Biochemist: How does a nanobody grip a mostly helical surface where greasy side chains lie among polar and charged ones? It has to cover the first kind without leaving the second short of partners. The target is a carboxymuconolactone decarboxylase-like domain-containing protein.

Target: MESLKEISPDFARYLIEFPFGDIYARPGLDLRQREIATIAALTALGNARPQLEVHIAAGLNVGLSQQEIIEIVMQMAVYAGFPAAINGLNAAKTVFDRHPTS

Starting nanobody: QVKLEESGGGLVQAGGSLRLSCAASERIDDAITDAWFRQAPGAEREFVAVIYEQYGATYYADSVKGRFTISRDNAKVTVYLQMNNLKREDTAVYFCAVGLIFGRPSDPENYAYWGQGTQVTVSS

Predicted structure:
């Protein structure tokens, strides 16, 4: 679970500082908008499901609705194809099952 | 509802050590970060250290780097702050916090759950 820190402490530190200390903190987009962009990018990449699931959960916690996340992922079928979008919807369902609406 | 409870604070002489613990009343499935903050009398709440849930990556305020170590247990319900070589300026109420969103880890507004705090007093 902490293997990245053991292999490269500098890389593990960079994973915190640059994305979340620098990029996410820039005033041009708020955290809701940051997570919209991140979920879209990870869906389109198609090879980062663990990171996509974490960011879908973070998206809910910054105020995105389940329906908004479905819309973001569905839109990626236009640019990354249906397999990527299907995989993204499956990742979203996994997260939503941990976040009952009631 | 999730509650955080700090323990391990107290009075210690300069150069000494303390280990703080923060226990959550239940597992927080969405937790991204566990962090420690501190607040000295008359000062603003100040970032001390953070550990990320998924990567184990850590980040420290410059004032504590090399002296403090943040860690968590395998069950992911207890977070620790090992404080070595304590100095008078480390005197503060120490708070644990859990974040559910990404953002600058030193910004207290990015944390959803907070403990009540535990006093650490370092005598010269």
């Amino acid at each position: 679970m902490e293997s990245l820190k053991e292999i490269s402490p500098d890389f593990a530190r960079y994973l915190i500082e640059f994305p979340f200390g620098d990029i996410y903190a820039r005033p041009g987009l708020d955290l809701r908008q940051r997570e919209i962009a991140t979920i879209a990018a990870l869906t389109a990449l198609g090879n980062a499901r663990p990171q996509l699931e974490v960011h879908i959960a973070a998206g809910l916690n910054v105020g995105l609705s389940q329906q908004e996340i479905i819309e973001i992922v569905m839109q990626m079928a236009v640019y990354a194809g249906f397999p990527a979008a299907i995989n993204g919807l499956n990742a979203a369902k996994t997260v939503f099952d941990r976040h009952p609406t009631s | 509802q999730v509650k955080l409870e700090e323990s391990g604070g107290g009075l210690v002489q300069a150069g000494g050590s303390l280990r703080l613990s923060c226990a959550a009343s239940e597992r927080i499935d969405d937790a991204i970060t566990d962090a420690w903050f501190r607040q000295a009398p008359g000062a603003e709440r100040e970032f001390v250290a953070v550990i990320y849930e998924q990567y184990g990556a850590t980040y420290y305020a410059d004032s504590v780097k090399g002296r403090f170590t943040i860690s968590r247990d395998n069950a992911k319900v207890t977070v620790y702050l090992q404080m070595n070589n304590l100095k008078r300026e480390d005197t503060a109420v120490y708070f644990c916090a859990v974040g559910l969103i990404f953002g600058r880890p030193s910004d207290p507004e990015n944390y959803a759950y907070w403990g009540q705090g535990t006093q650490v007093t370092v005598s010269s």

Structural biologist: Every structure and binding effect here is computed from modelled interfaces, and none is measured. Numbering runs sequentially along each chain, with no antibody scheme.

Biochemist: In the binder, D30 in CDR1 hydrogen-bonds to target N61 and H99. In CDR3, I101 touches target N61 and V62, while S106 has no steady partner. Suppose D30N, I101F and S106P are introduced. What happens to binding?

Structural biologist: It is predicted to weaken greatly. No reliable docking emerges, so contacts cannot tell us which mutation is responsible.

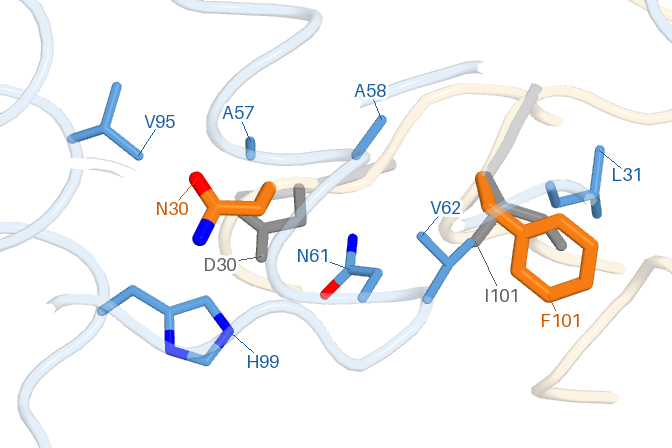
D30N and I101F near target N61, V62 and H99, with old side chains gray, new ones orange and target residues blue. These views use one predicted model apiece and draw its polar contacts as dashes; some don't hold up in repeat predictions, and the text doesn't count them.

Biochemist: Binder D29 in CDR1 has no steady contact, and Y59 in CDR2 lies against target E17. With D29W, Y59L and I101T, is binding tightened or loosened?

Structural biologist: Tightened, by the look of the model, and this becomes the parent sequence. L59 reaches target I16 as well as E17, T101 keeps the isoleucine's partners, and W29 grazes target H99. Leucine against isoleucine is a plausible hydrophobic gain, but the three share the credit.

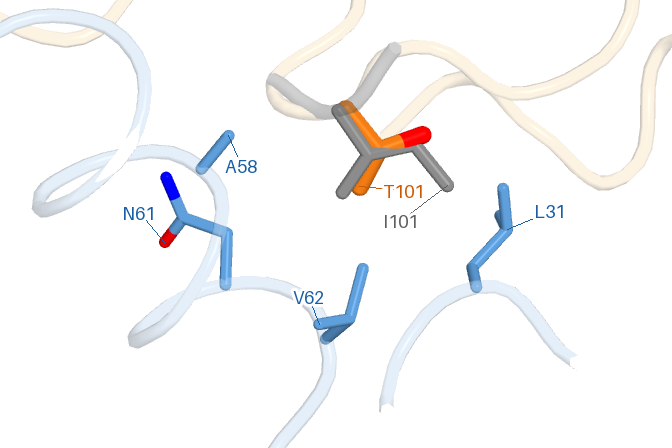
I101T beside target N61 and V62.

Biochemist: Binder D30 now hydrogen-bonds to target N61 and rests against H99. Would D30S help or hurt?

Structural biologist: Hurt, the prediction says. Serine only brushes those residues and loses the hydrogen bond, probably because it is too short.

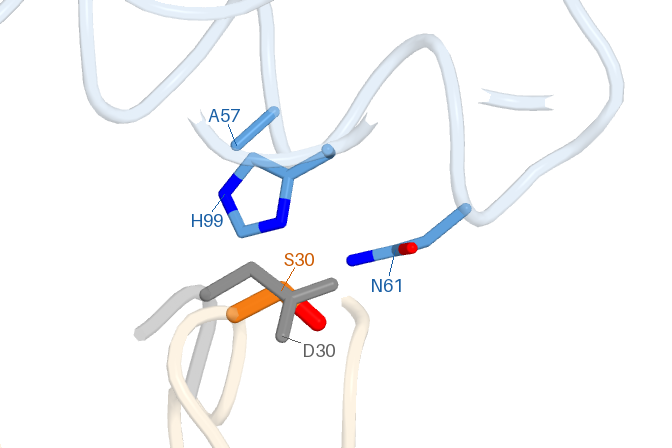
D30S near target N61 and H99.

Biochemist: In CDR2, Y52 touches target I16, while Y55 touches L4 and L15 and hydrogen-bonds to Q51. In CDR3, L100 meets target N61. Would Y52G, Y55F and L100A leave it binding any differently from the parent sequence?

Structural biologist: Yes, more weakly in the model. G52 hardly reaches target I16, and F55 keeps the leucine contacts but lacks the hydroxyl for Q51. A100 retains a backbone hydrogen bond to target N61, so I suspect the tyrosine losses, though neither is isolated.

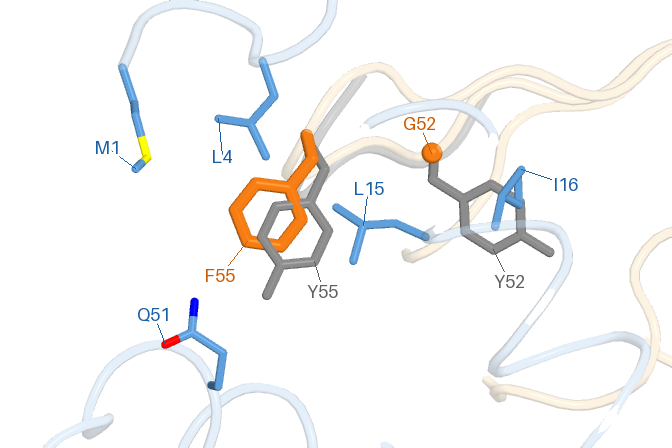
Y55F and Y52G with target L4, L15, I16 and Q51.

Biochemist: Binder F102 in CDR3 sits among target F20, Y24, V54, H55 and A58. Suppose it becomes methionine, F102M. What happens?

Structural biologist: Predicted binding improves, and the mutation is carried forward. M102 keeps target F20, Y24 and H55 and trades V54 and A58 for P19. Binder I32 and T33 now reach target F20, and I32 also meets V54. A flexible side chain may fit this pocket better than a rigid ring, letting CDR1 settle alongside.

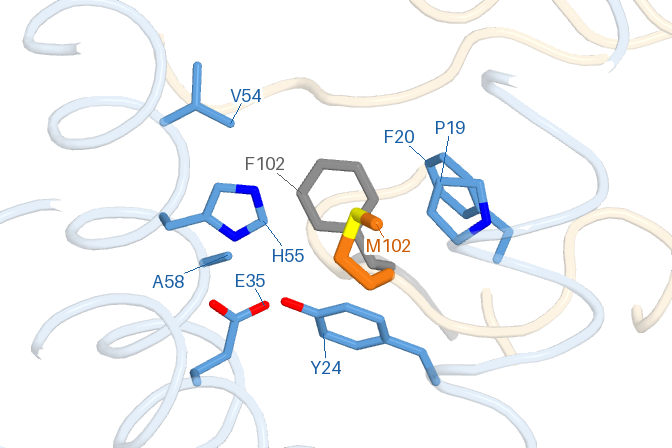
F102M among target P19, F20, Y24 and H55.

Biochemist: Binder Q54 in CDR2 hydrogen-bonds to the backbone of target P50, T101 touches N61 and V62, and M102 occupies that pocket. With Q54L, T101I and M102F, is binding tightened or loosened?

Structural biologist: Greatly loosened, as modelled. L54 makes only glancing contacts, I101 adds target L31, and F102 resumes its old arrangement, while binder I32 loses target F20. Undoing the favorable methionine probably contributes, but the other mutations may too.

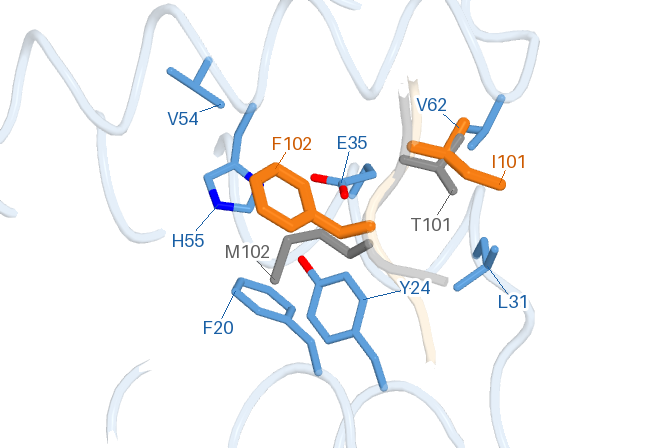
M102F and T101I with target F20, Y24, L31 and V62.

Biochemist: Binder P105 in CDR3 touches target F20. Would P105I help or hurt, paired with Q54L at that P50 hydrogen bond?

Structural biologist: Help, by prediction, and both join the parent sequence. L54 lies against target Q51 and V54, and I105 spans I16 and F20. Extra buried hydrophobic surface seems to outweigh the lost hydrogen bond, though I cannot divide the credit.

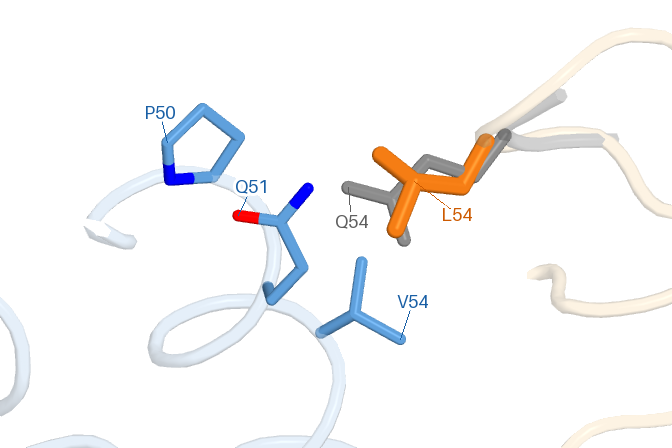
Q54L beside target P50, Q51 and V54.

Biochemist: Binder W29 now covers target A57, V95, R98 and H99 and hydrogen-bonds to the R98 backbone. In CDR2, the binder's own A57 touches target A12 and I16, and T58 grazes I16. Would W29L, A57I and T58F change binding?

Structural biologist: Yes, it is predicted to be far weaker, and the binder shifts position. I57 adds target L15 and F58 meets K5, but L29 only skims R98 and H99. Losing the broad indole, or adding bulk in CDR2, could explain it.

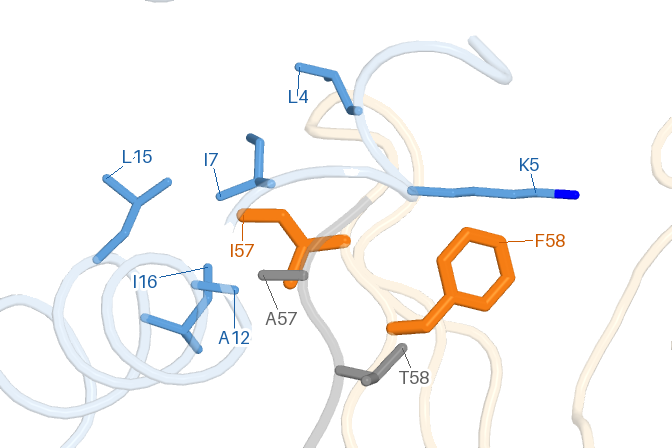
A57I and T58F near target K5, A12, L15 and I16.

Biochemist: Binder T33 in CDR1 touches target F20, and binder A57 faces target A12 and I16. Suppose we have T33S and A57Y. What follows?

Structural biologist: Binding would probably weaken sharply, and the model finds no dependable arrangement. Tyrosine may be too large against that helix, but serine's missing methyl could also matter.

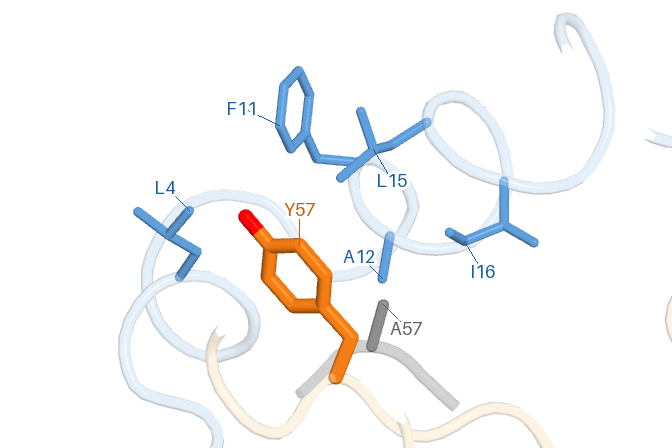
A57Y near target A12, L15 and I16.

Biochemist: In CDR2, V50 touches target I16, L54 touches Q51 and V54, and G56 has no steady partner. With V50D, L54A and G56R, tightened or loosened?

Structural biologist: Much loosened, the model suggests. D50 loses target I16, A54 scarcely reaches V54, and R56 picks up M1. Stripping two hydrophobic contacts, and placing a charge by a greasy patch, is the likely cost.

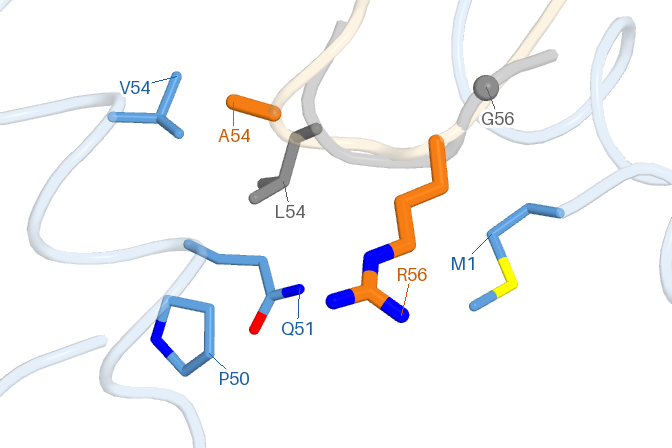
L54A and G56R near target M1, Q51 and V54.

Biochemist: Binder W29 covers the patch around target R98, D30 hydrogen-bonds to N61, and M102 sits by F20 and Y24. Would W29D, D30N and M102F help or hurt?

Structural biologist: Hurt badly, in the prediction. N30 keeps the hydrogen bond, but D29 merely grazes target H99. F102 returns to its earlier contacts, and binder I32 and T33 lose target F20. The changes at 29 and 102 look the likelier causes.

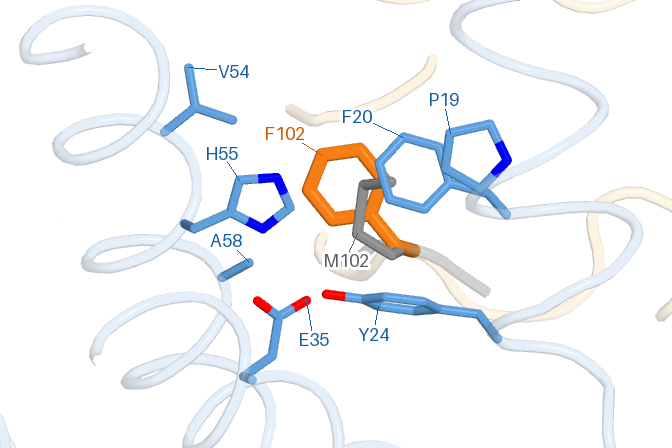
M102F among target F20, Y24, V54 and H55.

Biochemist: Binder I105 spans target I16 and F20. Would I105P, together with W29D and M102P at those same two sites, alter binding?

Structural biologist: Yes, it is expected to be far weaker, with no trustworthy complex to inspect. Three hydrophobic side chains are replaced at once, and the prolines may also distort CDR3.

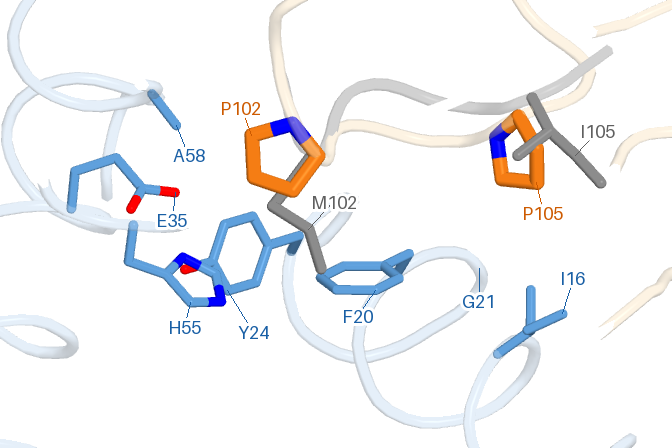
M102P and I105P near target I16, F20 and Y24.

Biochemist: Suppose those three positions instead take W29D, M102F and I105P. What happens then?

Structural biologist: Binding would likely fall a long way. The binder shifts, D29 just brushes target R98, and P105 has no steady contact. F102 occupies the pocket, but CDR1 again loses target F20. Poorer hydrophobic coverage is a reasonable explanation.

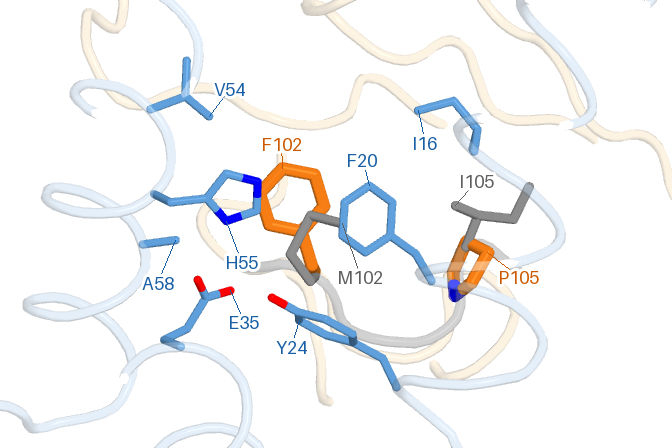
M102F and I105P with target I16, F20, Y24 and H55.

Biochemist: With A57N alone, where the binder's alanine touches target A12 and I16, is binding tightened or loosened?

Structural biologist: Seemingly neither, in the model, so alanine stays. N57 keeps both contacts, adds target L15 and hydrogen-bonds to the A12 backbone. The cost of taking an amide out of water may cancel those gains.

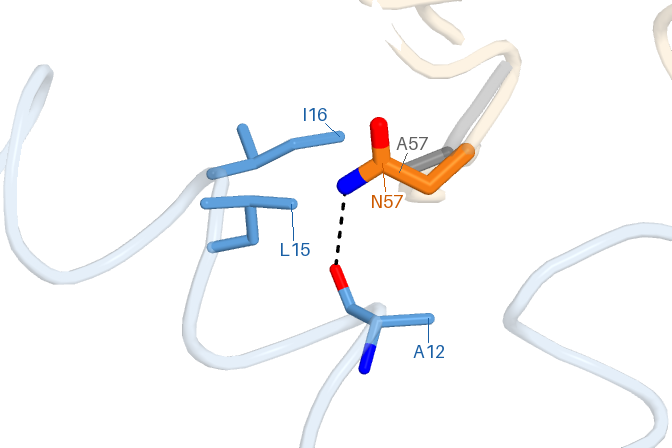
A57N beside target A12, L15 and I16.

Biochemist: Binder G99 in CDR3 has no steady target contact. Would G99S help or hurt?

Structural biologist: Neither, really, as predicted. Serine finds no partner either, and the loop apparently tolerates it. Glycine stays.

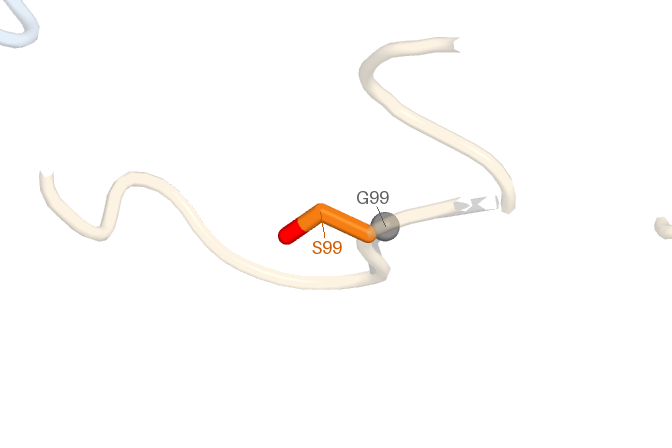
G99S, with no target residue close enough to be drawn.

Biochemist: Binder I32 touches target F20 and V54. Would I32V, with W29D at the R98 patch and M102F in the pocket, bind any differently?

Structural biologist: Yes, far more weakly by prediction, in a shifted position. V32 has no steady contact, D29 hardly touches target R98, and F102 takes its usual place. Similar losses occur without I32V, so its own cost is unclear.

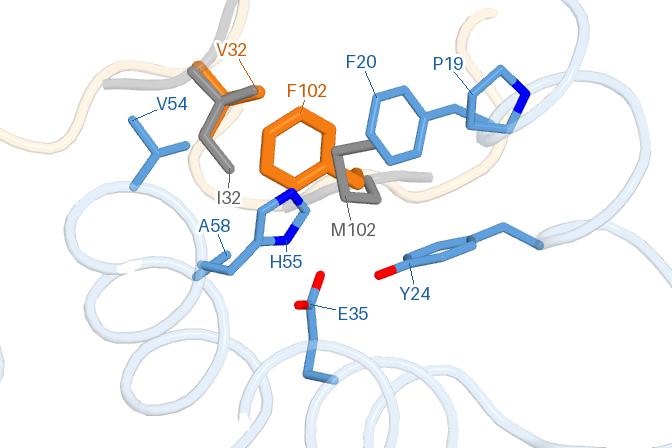
M102F and I32V near target F20, Y24 and V54.

Biochemist: Suppose W29D and M102F, at those same sites, come with G56D, where the binder's glycine has no steady partner. What happens?

Structural biologist: Binding would probably weaken, though less drastically. D56 finds no partner, F102 sits as before, and binder L100 loses its backbone hydrogen bond. D29 rests against target R98 and binder D30 forms a salt bridge with it, which may offer partial compensation.

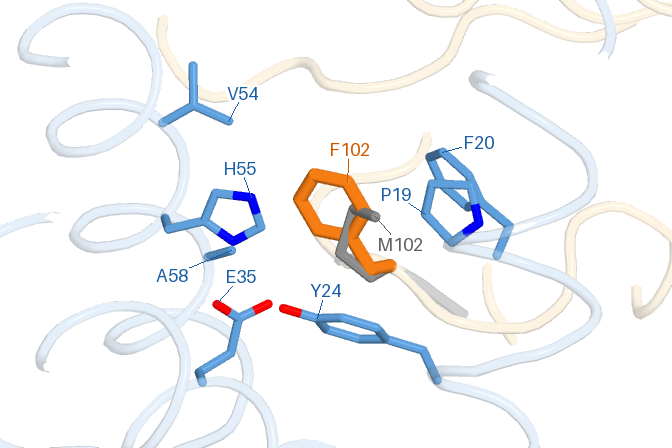
M102F with target F20, Y24, H55 and A58.

Biochemist: Binder T33 rests against target F20. With T33V, tightened or loosened?

Structural biologist: Apparently neither, in the prediction, so threonine stays. Valine has a similar shape and keeps the contact, suggesting the hydroxyl matters little.

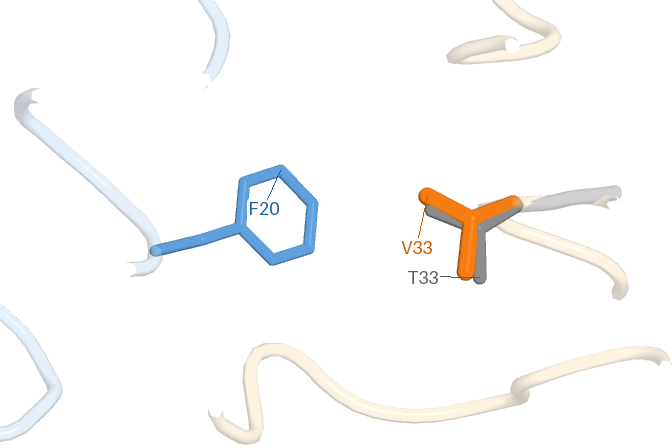
T33V beside target F20.

Biochemist: Which design comes out best overall?

Structural biologist: The one carrying D29W, Q54L, Y59L, I101T, F102M and P105I. Its modelled interface is confident, and its predicted binding is far better than the starting nanobody's.

Final sequence: QVKLEESGGGLVQAGGSLRLSCAASERIWDAITDAWFRQAPGAEREFVAVIYELYGATLYADSVKGRFTISRDNAKVTVYLQMNNLKREDTAVYFCAVGLTMGRISDPENYAYWGQGTQVTVSS

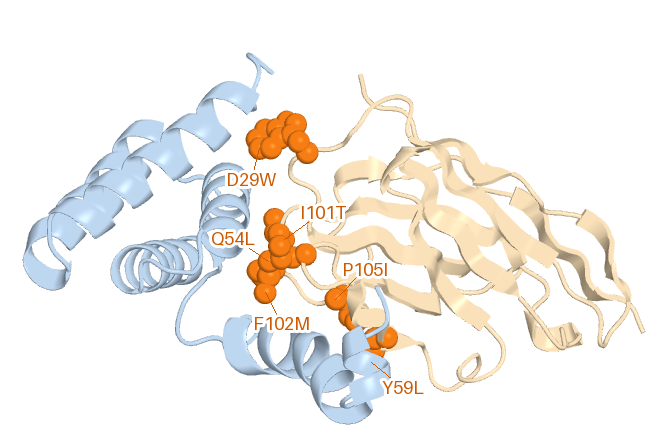
The final complex, with target pale blue, binder pale orange and side chains that differ from the start as orange spheres.

Biochemist: So what does this target want from a binder?

Structural biologist: The predictions favor hydrophobic cover over target I16 and F20, supplied by binder I32, T33, V50, Y52, L59 and I105. They prefer flexible methionine to phenylalanine at binder 102, beside target P19, F20, Y24 and H55. They also favor designs with tryptophan at 29, over target V95, R98 and H99, and leucine at 54, against target Q51 and V54, although neither is tested alone.

Among polar contacts, binder 30 appears to need enough reach to hydrogen-bond to target N61, which the L100 backbone also engages, while binder Y55 bonds to target Q51. Binder 33, 57 and 99 each tolerate a modest substitution without predicted gain. The models argue against serine at 30 and, less certainly because the mutations come in groups, against bulky residues at 57, prolines at 102 and 105, and shrinking or charging the side chains that cover the hydrophobic patches.